Interviewer: The surface our nanobody covers is a patch of strands and loops on a bacterial DUF3861 domain-containing protein.

The target sequence is: MKQHQYHVTVQHLKDNKGQASTYTERLEFYTGNHDDIFEIVERLKKGEFFDDQTTKSFAVGLKLFSEVMLEHRDHPLFEDFWPHFGQFMKNLKQQVKNSA

The starting nanobody is: QVQLQESGGGLVQAGGSLRLSCAASGSLDSTDDAGWYRQAPGKQRELVAAIFSTGQTDYANSVKGRFTISRDNAANTVYLQMNSLKPEDTAVYYCNVYRIIDPYRSRDYWGQGTQVTVSS

Modelled complex:
Amino acid sequence: MKQHQYHVTVQHLKDNKGQASTYTERLEFYTGNHDDIFEIVERLKKGEFFDDQTTKSFAVGLKLFSEVMLEHRDHPLFEDFWPHFGQFMKNLKQQVKNSA
Amino acid sequence: QVQLQESGGGLVQAGGSLRLSCAASGSLDSTDDAGWYRQAPGKQRELVAAIFSTGQTDYANSVKGRFTISRDNAANTVYLQMNSLKPEDTAVYYCNVYRIIDPYRSRDYWGQGTQVTVSS
């Protein structure tokens, strides 16, 4: 399997009321991805949809979610969603290309 | 095994200052994240300040502008400068270091804690 390998960590810093986190452990996992997420971030920056931090969040979220879909193509959760995701990705790629 | 030892706690009057130190038994890696947590009686332990391997910092809202986290990699030490102390800052303060050992493993290291007591 030809994948980039990632260690993903999420640290909770504050709750939704602005109070300091009471979590002392991070949410952590390891995952592979067919794409170099670092390159995806750079390509999406050229599209200028978002500021730098939002672009990173969007890119990471998109690639983590889409790899799950690709590795579980037959999962019933995705059955009716595939055409919509396909159209979303087509539109995203076109808009990035038009902005470069 | 990395051990962390906090120091610099004690009794101080409101408005005073303290500087906490966290010494690592081994070398601090420039890629480590570090932080300070505190736990007051009857409350959950909470994050006070973090300093990430990138140098970026974050603070609990209750301490912004009064506390400053810093690190000295040559001294293998993480600091918390606490100014304008208030009675509500009274707690046991714990040092934390987060280290990625390799792509598949990471660890949190914790100190034993140091008591800070702020009298009115």

What does that patch offer?

Designer: The target's strands contribute Q5, H7, T9, E28 and Y30, and its loops include Q11, L13, K14, G18 and the stretch from A20 to R26. Numbering is sequential along each chain, with no antibody scheme. All structures here are computer models, and every effect on binding is predicted from them rather than measured.

Interviewer: How does the nanobody fare with S106T and D108Y, both in CDR3?

Designer: It ranks better. The starting design has no reliable placement on the target, but this variant does. T106 rests against target E28 and hydrogen-bonds to it, while Y108 lies against target E25 and hydrogen-bonds to E28 and the R26 backbone. Removing a negative charge beside two glutamates plausibly helps, though neither mutation is isolated. This becomes the parent sequence, the best so far and the base for further mutations.

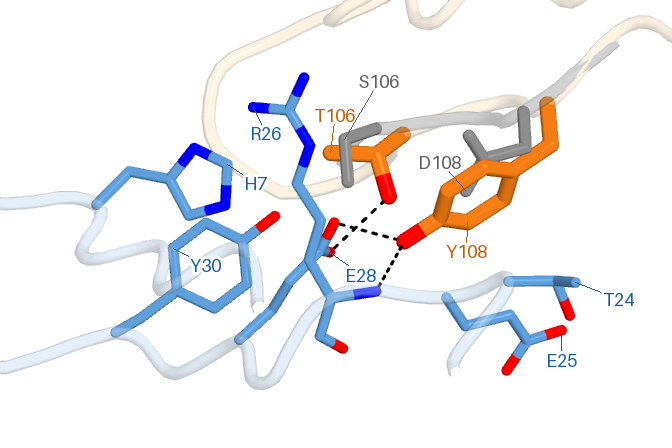
D108Y and S106T, with old side chains in gray, new ones in orange and target residues, including E25, R26 and E28, in blue. Dashes in these pictures mark polar contacts in a single prediction; the text goes by what most predictions agree on, which may be fewer bonds.

Interviewer: What about Y59I in CDR2?

Designer: It is predicted to bind far worse, and cannot be placed with confidence. Y59 hydrogen-bonds to target K14 through its own backbone, which isoleucine also has, so the contact doesn't explain the loss. Perhaps a side chain that branches so near the backbone disturbs the local structure.

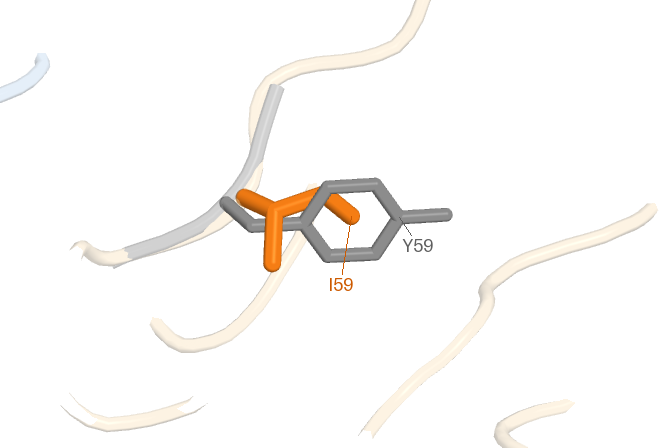
Y59I laid onto the parent's pose, with no target residue near enough to draw.

Interviewer: And Y108I?

Designer: That is expected to hurt badly. The tyrosine meets target E25, R26 and E28, whereas the variant finds no convincing position. Isoleucine's shape may fit this spot poorly.

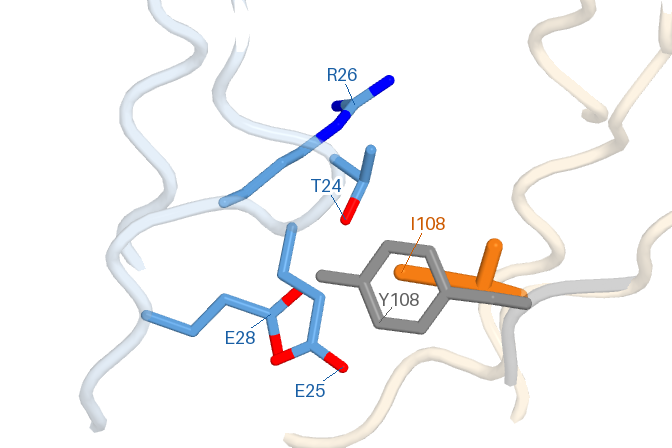
Y108I laid onto the parent's pose beside target T24, E25, R26 and E28.

Interviewer: What does A50P do in CDR2?

Designer: It is expected to help, and joins the parent sequence. Alanine has no consistent contact, while proline grazes target L13. Binder N61 shifts from target K14 to G18, D58 leaves target L13, and Y59 loses its backbone bond. So light a new contact explains little; proline may act by reshaping the nearby backbone.

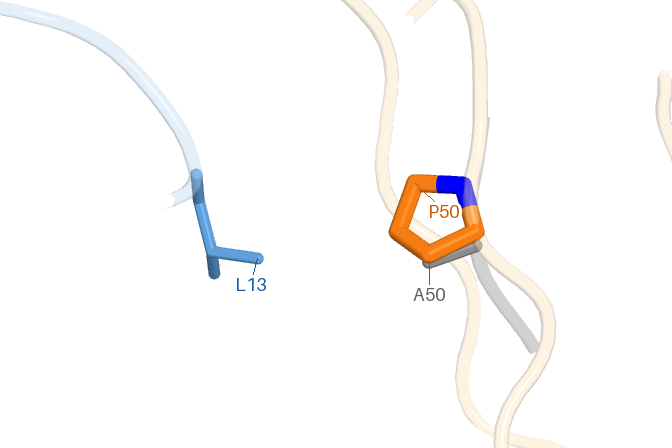
A50P beside target L13.

Interviewer: How about D33L in CDR1 with P103I in CDR3?

Designer: The pair ranks far worse, with no dependable binding arrangement. D33 forms a salt bridge with target R26, which leucine cannot make, while P103 only brushes target H7 and Y30. The lost bridge is a plausible cause, but replacing proline could also alter the loop.

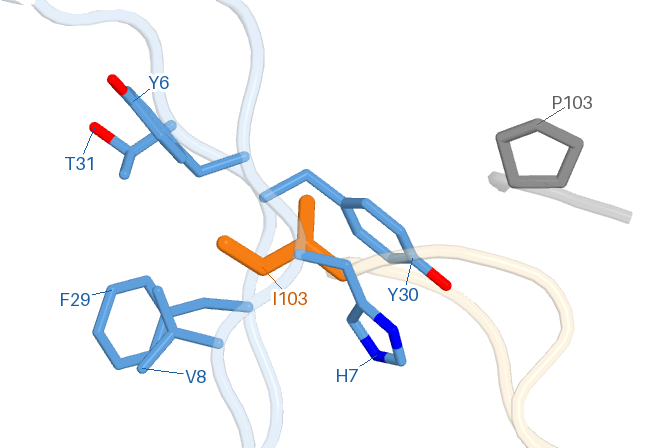
P103I laid onto the parent's pose near target H7, Y30 and their neighbors.

Interviewer: And F52W in CDR2 with D102S in CDR3?

Designer: This variant is predicted to bind better, so both mutations are carried forward. F52 only skims target Q11 and L13. Tryptophan, with a larger ring system and an NH donor, covers L13 and hydrogen-bonds to Q11. Binder Y59 and N61 also gain bonds to target K14, while D58 loses its salt bridge there and contacts with target A20 and G18 lapse. Position 102 has no lasting contact either way, so W52 is the more visible explanation, though removing a negative charge could contribute.

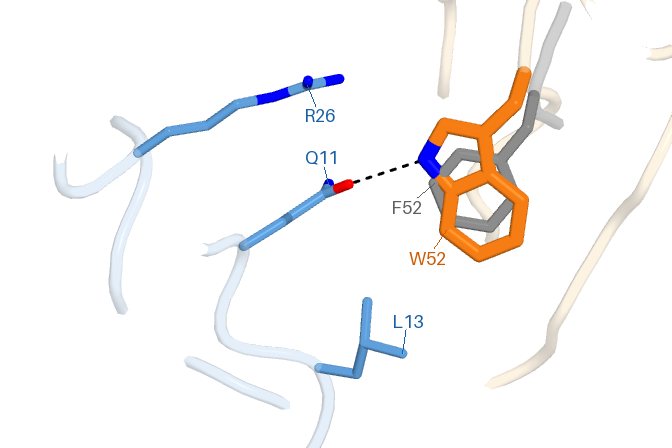
F52W with target Q11, L13 and R26.

Interviewer: What happens with D33T and P50Y?

Designer: Predicted binding is far worse, and the placement becomes uncertain. Threonine cannot keep the salt bridge to target R26, and tyrosine puts a large ring where proline lightly meets target Q11 and L13. Lost charge, crowding or both could be responsible.

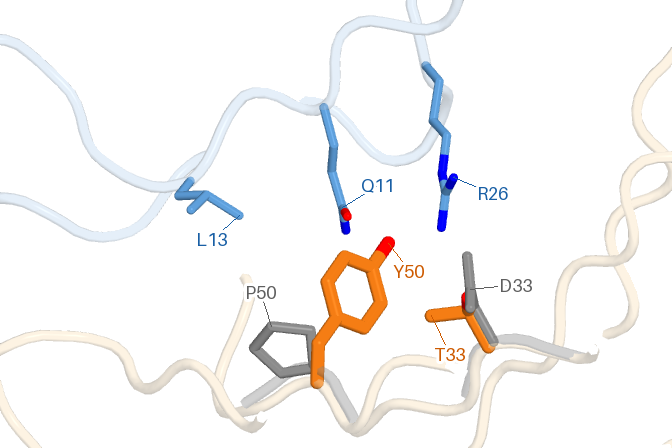
P50Y and D33T laid onto the parent's pose near target Q11, L13 and R26.

Interviewer: And Y98K with P103W, both in CDR3?

Designer: Together they are expected to hurt greatly, leaving no trustworthy pose. Y98 lies against target R26 and E28 and hydrogen-bonds to E28. Lysine removes that ring and brings positive charge near the arginine. Tryptophan might also distort the loop where P103 grazes target Y30, so the blame can't be assigned.

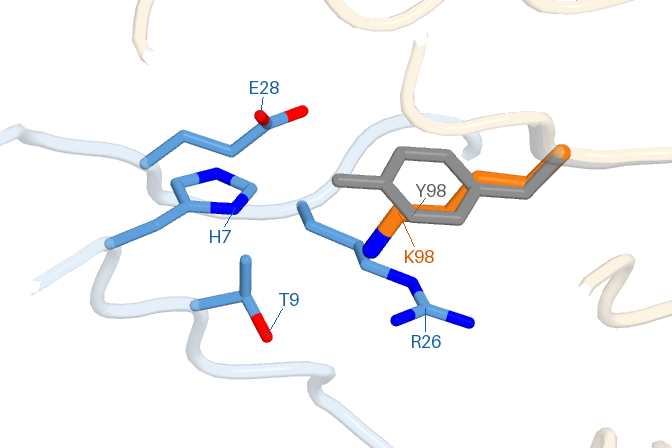
Y98K laid onto the parent's pose near target H7, T9, R26 and E28.

Interviewer: What about Y104D and Y108D in the same loop?

Designer: That variant ranks worse. Y104's contact with target Y30 dwindles to a light touch, and position 108 trades its contacts with target E25, R26 and E28 for a brush with T24. Target K14 also swaps its hydrogen bond with binder N61 for a salt bridge with D58. The short aspartates probably cover too little, and the target's glutamates may repel them.

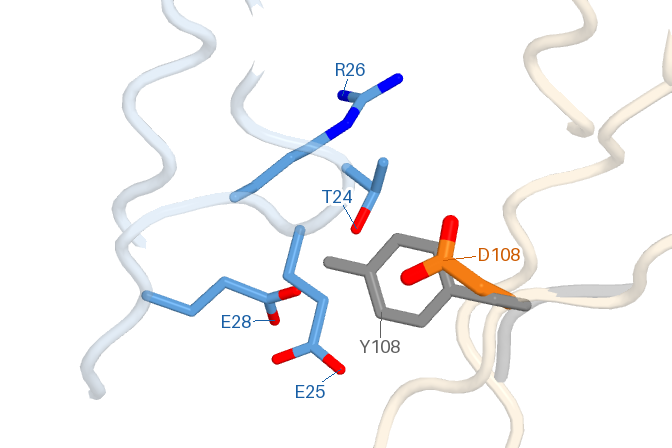
Y108D with target T24, E25, R26 and E28.

Interviewer: How do W52F and T106A fare?

Designer: They are expected to hurt. Phenylalanine still lies against target L13 but cannot hydrogen-bond to Q11. Alanine loses the bond to target E28 and only skims H7, E28 and Y30. Contacts around target K14, G18 and A20 rearrange too. Each mutation removes a hydrogen bond, and either loss could matter.

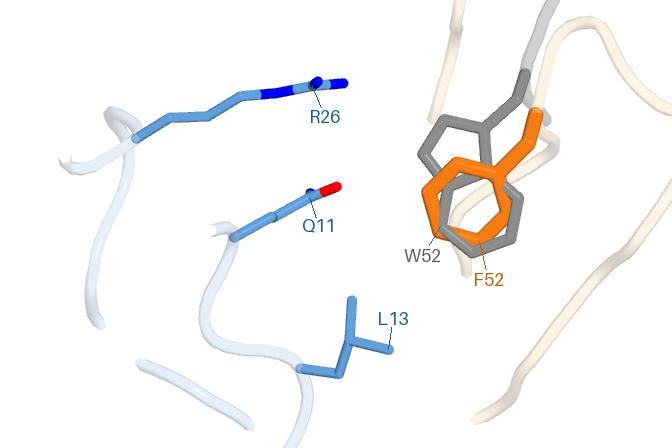
W52F with target Q11, L13 and R26.

Interviewer: And Y59L with Y108L?

Designer: The ranking is about the same, so the parent sequence stays. L59 keeps the backbone bond to target K14, which again trades its bond with N61 for the D58 bridge. L108 stays against target E25 without tyrosine's hydrogen bonds, so those appear dispensable here. Since isoleucine ranks far worse at each position in an earlier parent, the place where the side chain branches may matter.

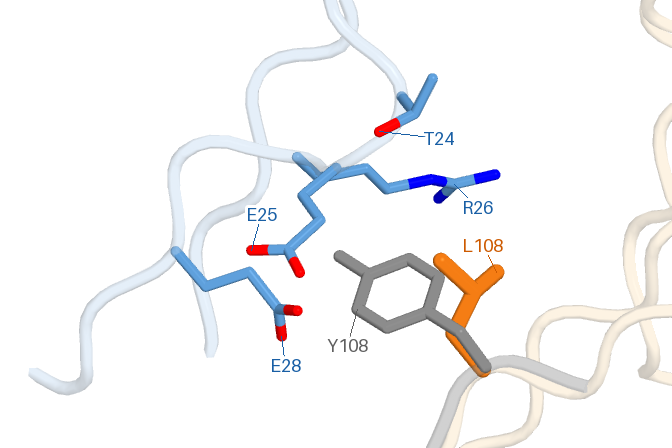
Y108L with target T24, E25, R26 and E28.

Interviewer: What does Y104W do?

Designer: Predicted binding is essentially unchanged, and the mutation isn't kept. Tryptophan maintains the contact with target Y30 and also reaches Q5, with the same exchange at target K14. Tyrosine apparently supplies enough aromatic surface already.

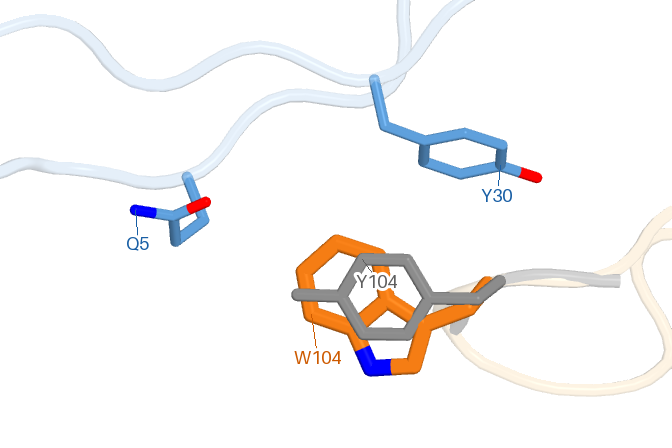
Y104W with target Q5 and Y30.

Interviewer: How about D29K in CDR1?

Designer: It ranks better and enters the parent sequence. Neither residue has a persistent target contact. Binder D58 gains the bridge to target K14 as N61 loses its bond, but that also happens in variants that don't improve, so the contacts don't explain the gain. The charge reversal might suit the target's acidic residues at a distance.

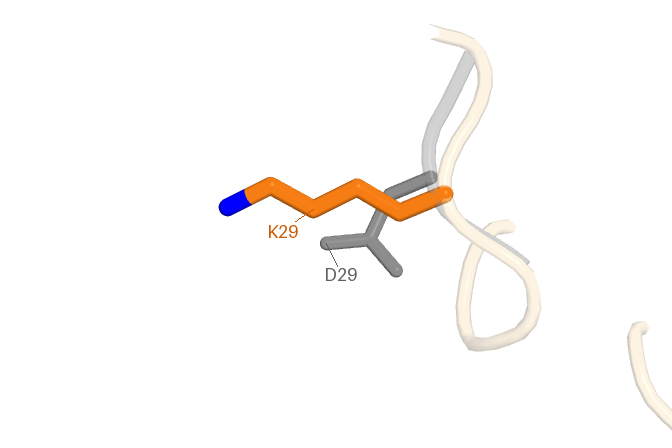
D29K, with no target residue near enough to draw.

Interviewer: And Y108K?

Designer: It is predicted to bind far worse. Lysine stays against target E25 and even forms a salt bridge with it, while losing the bonds to R26 and E28. Leucine lacks those bonds too, so the likelier reading is that this position prefers an uncharged, largely hydrophobic side chain.

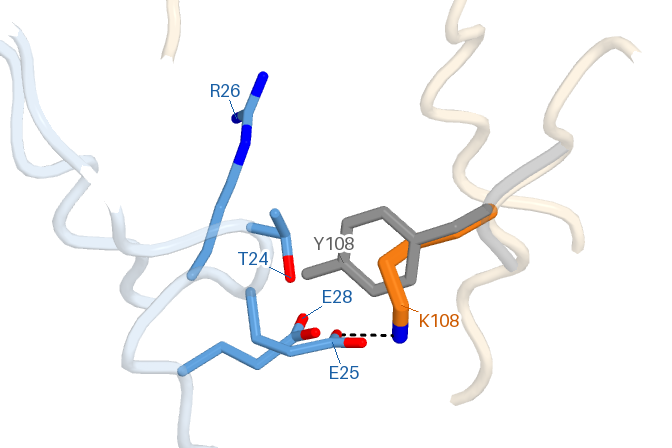
Y108K with target T24, E25, R26 and E28.

Interviewer: What about Y104D alone?

Designer: That ranks worse. Tyrosine sits against target Y30, which aspartate hardly reaches. Given that tryptophan is tolerated, contact between aromatic rings seems useful here.

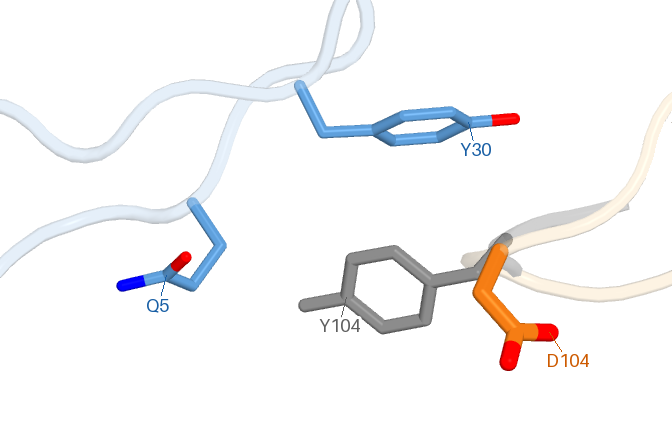
Y104D with target Q5 and Y30.

Interviewer: And Y98Q with Y108R?

Designer: The pair is expected to hurt severely, and no reliable pose emerges. Both rings that cover target E25, R26 and E28 give way to flexible polar chains. That fits the earlier results at these positions, without showing which mutation costs more.

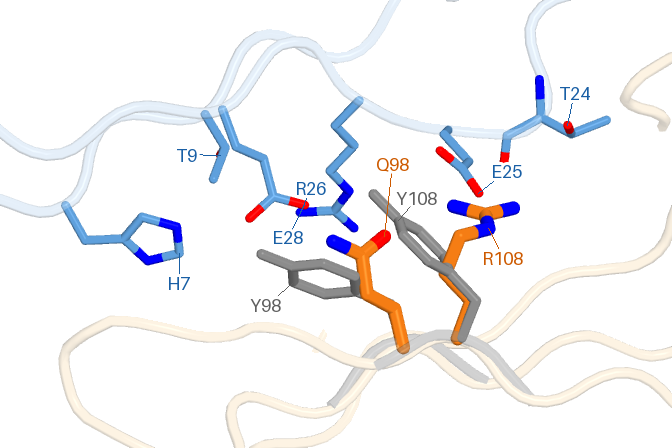
Y98Q and Y108R laid onto the parent's pose near target residues including E25, R26 and E28.

Interviewer: What does I100P do in CDR3?

Designer: It ranks far worse. I100 rests against target H7, while the proline variant can't be confidently positioned. Proline offers less hydrophobic reach and restricts the backbone, which may disrupt the loop's other contacts.

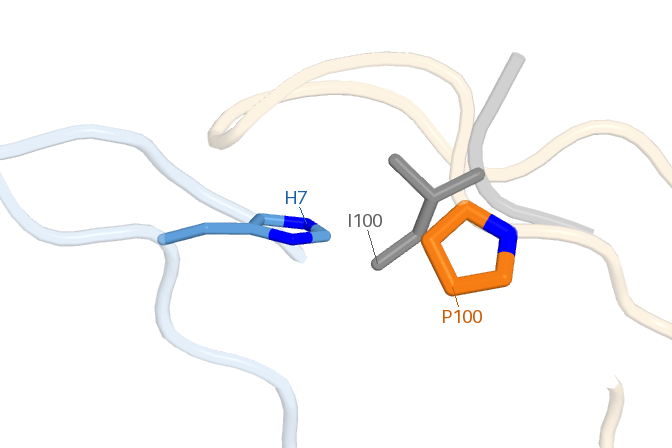
I100P laid onto the parent's pose beside target H7.

Interviewer: Which design ranks best overall?

Designer: The one carrying D29K, A50P, F52W, D102S, S106T and D108Y. It is predicted to bind far better than the start, with a confidently modelled interface.

Its sequence is: QVQLQESGGGLVQAGGSLRLSCAASGSLKSTDDAGWYRQAPGKQRELVAPIWSTGQTDYANSVKGRFTISRDNAANTVYLQMNSLKPEDTAVYYCNVYRIISPYRTRYYWGQGTQVTVSS

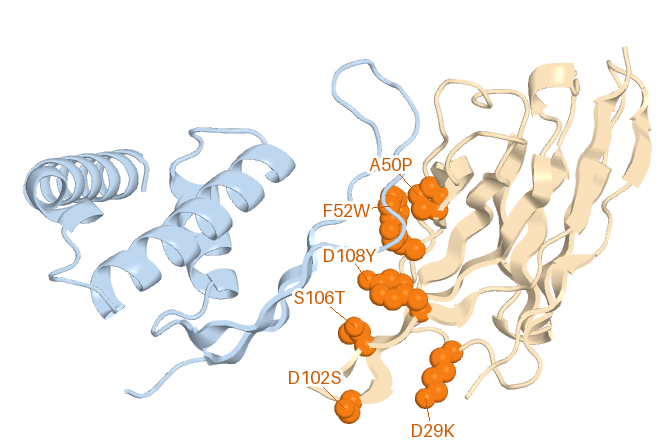
The final complex, with the target in pale blue, the binder in pale orange and side chains that differ from the start as orange spheres.

Interviewer: So what does this target want from a binder?

Designer: The predictions favor a CDR3 that covers the strands and adjoining loop with hydrophobic surface and hydroxyl groups. That means Y98 and T106 at target E28, I100 at target H7, an aromatic residue at 104 against target Y30, and tyrosine or perhaps leucine at 108 against target E25.

Elsewhere they favor W52 at target Q11 and L13, proline at 50, lysine over aspartate at 29, and an acidic D33 facing target R26. The evidence for positions 33, 52, 98 and 106 comes only from paired mutations. Binder D58, Y59 and N61 surround target K14, while framework Y37, Q44, E46, L47 and W110 line the target's loops, their preferences untested.

The predictions argue against charge at 108, isoleucine at 59 or 108, aspartate at 104 and proline at 100, and suggest caution in replacing D33 or Y98.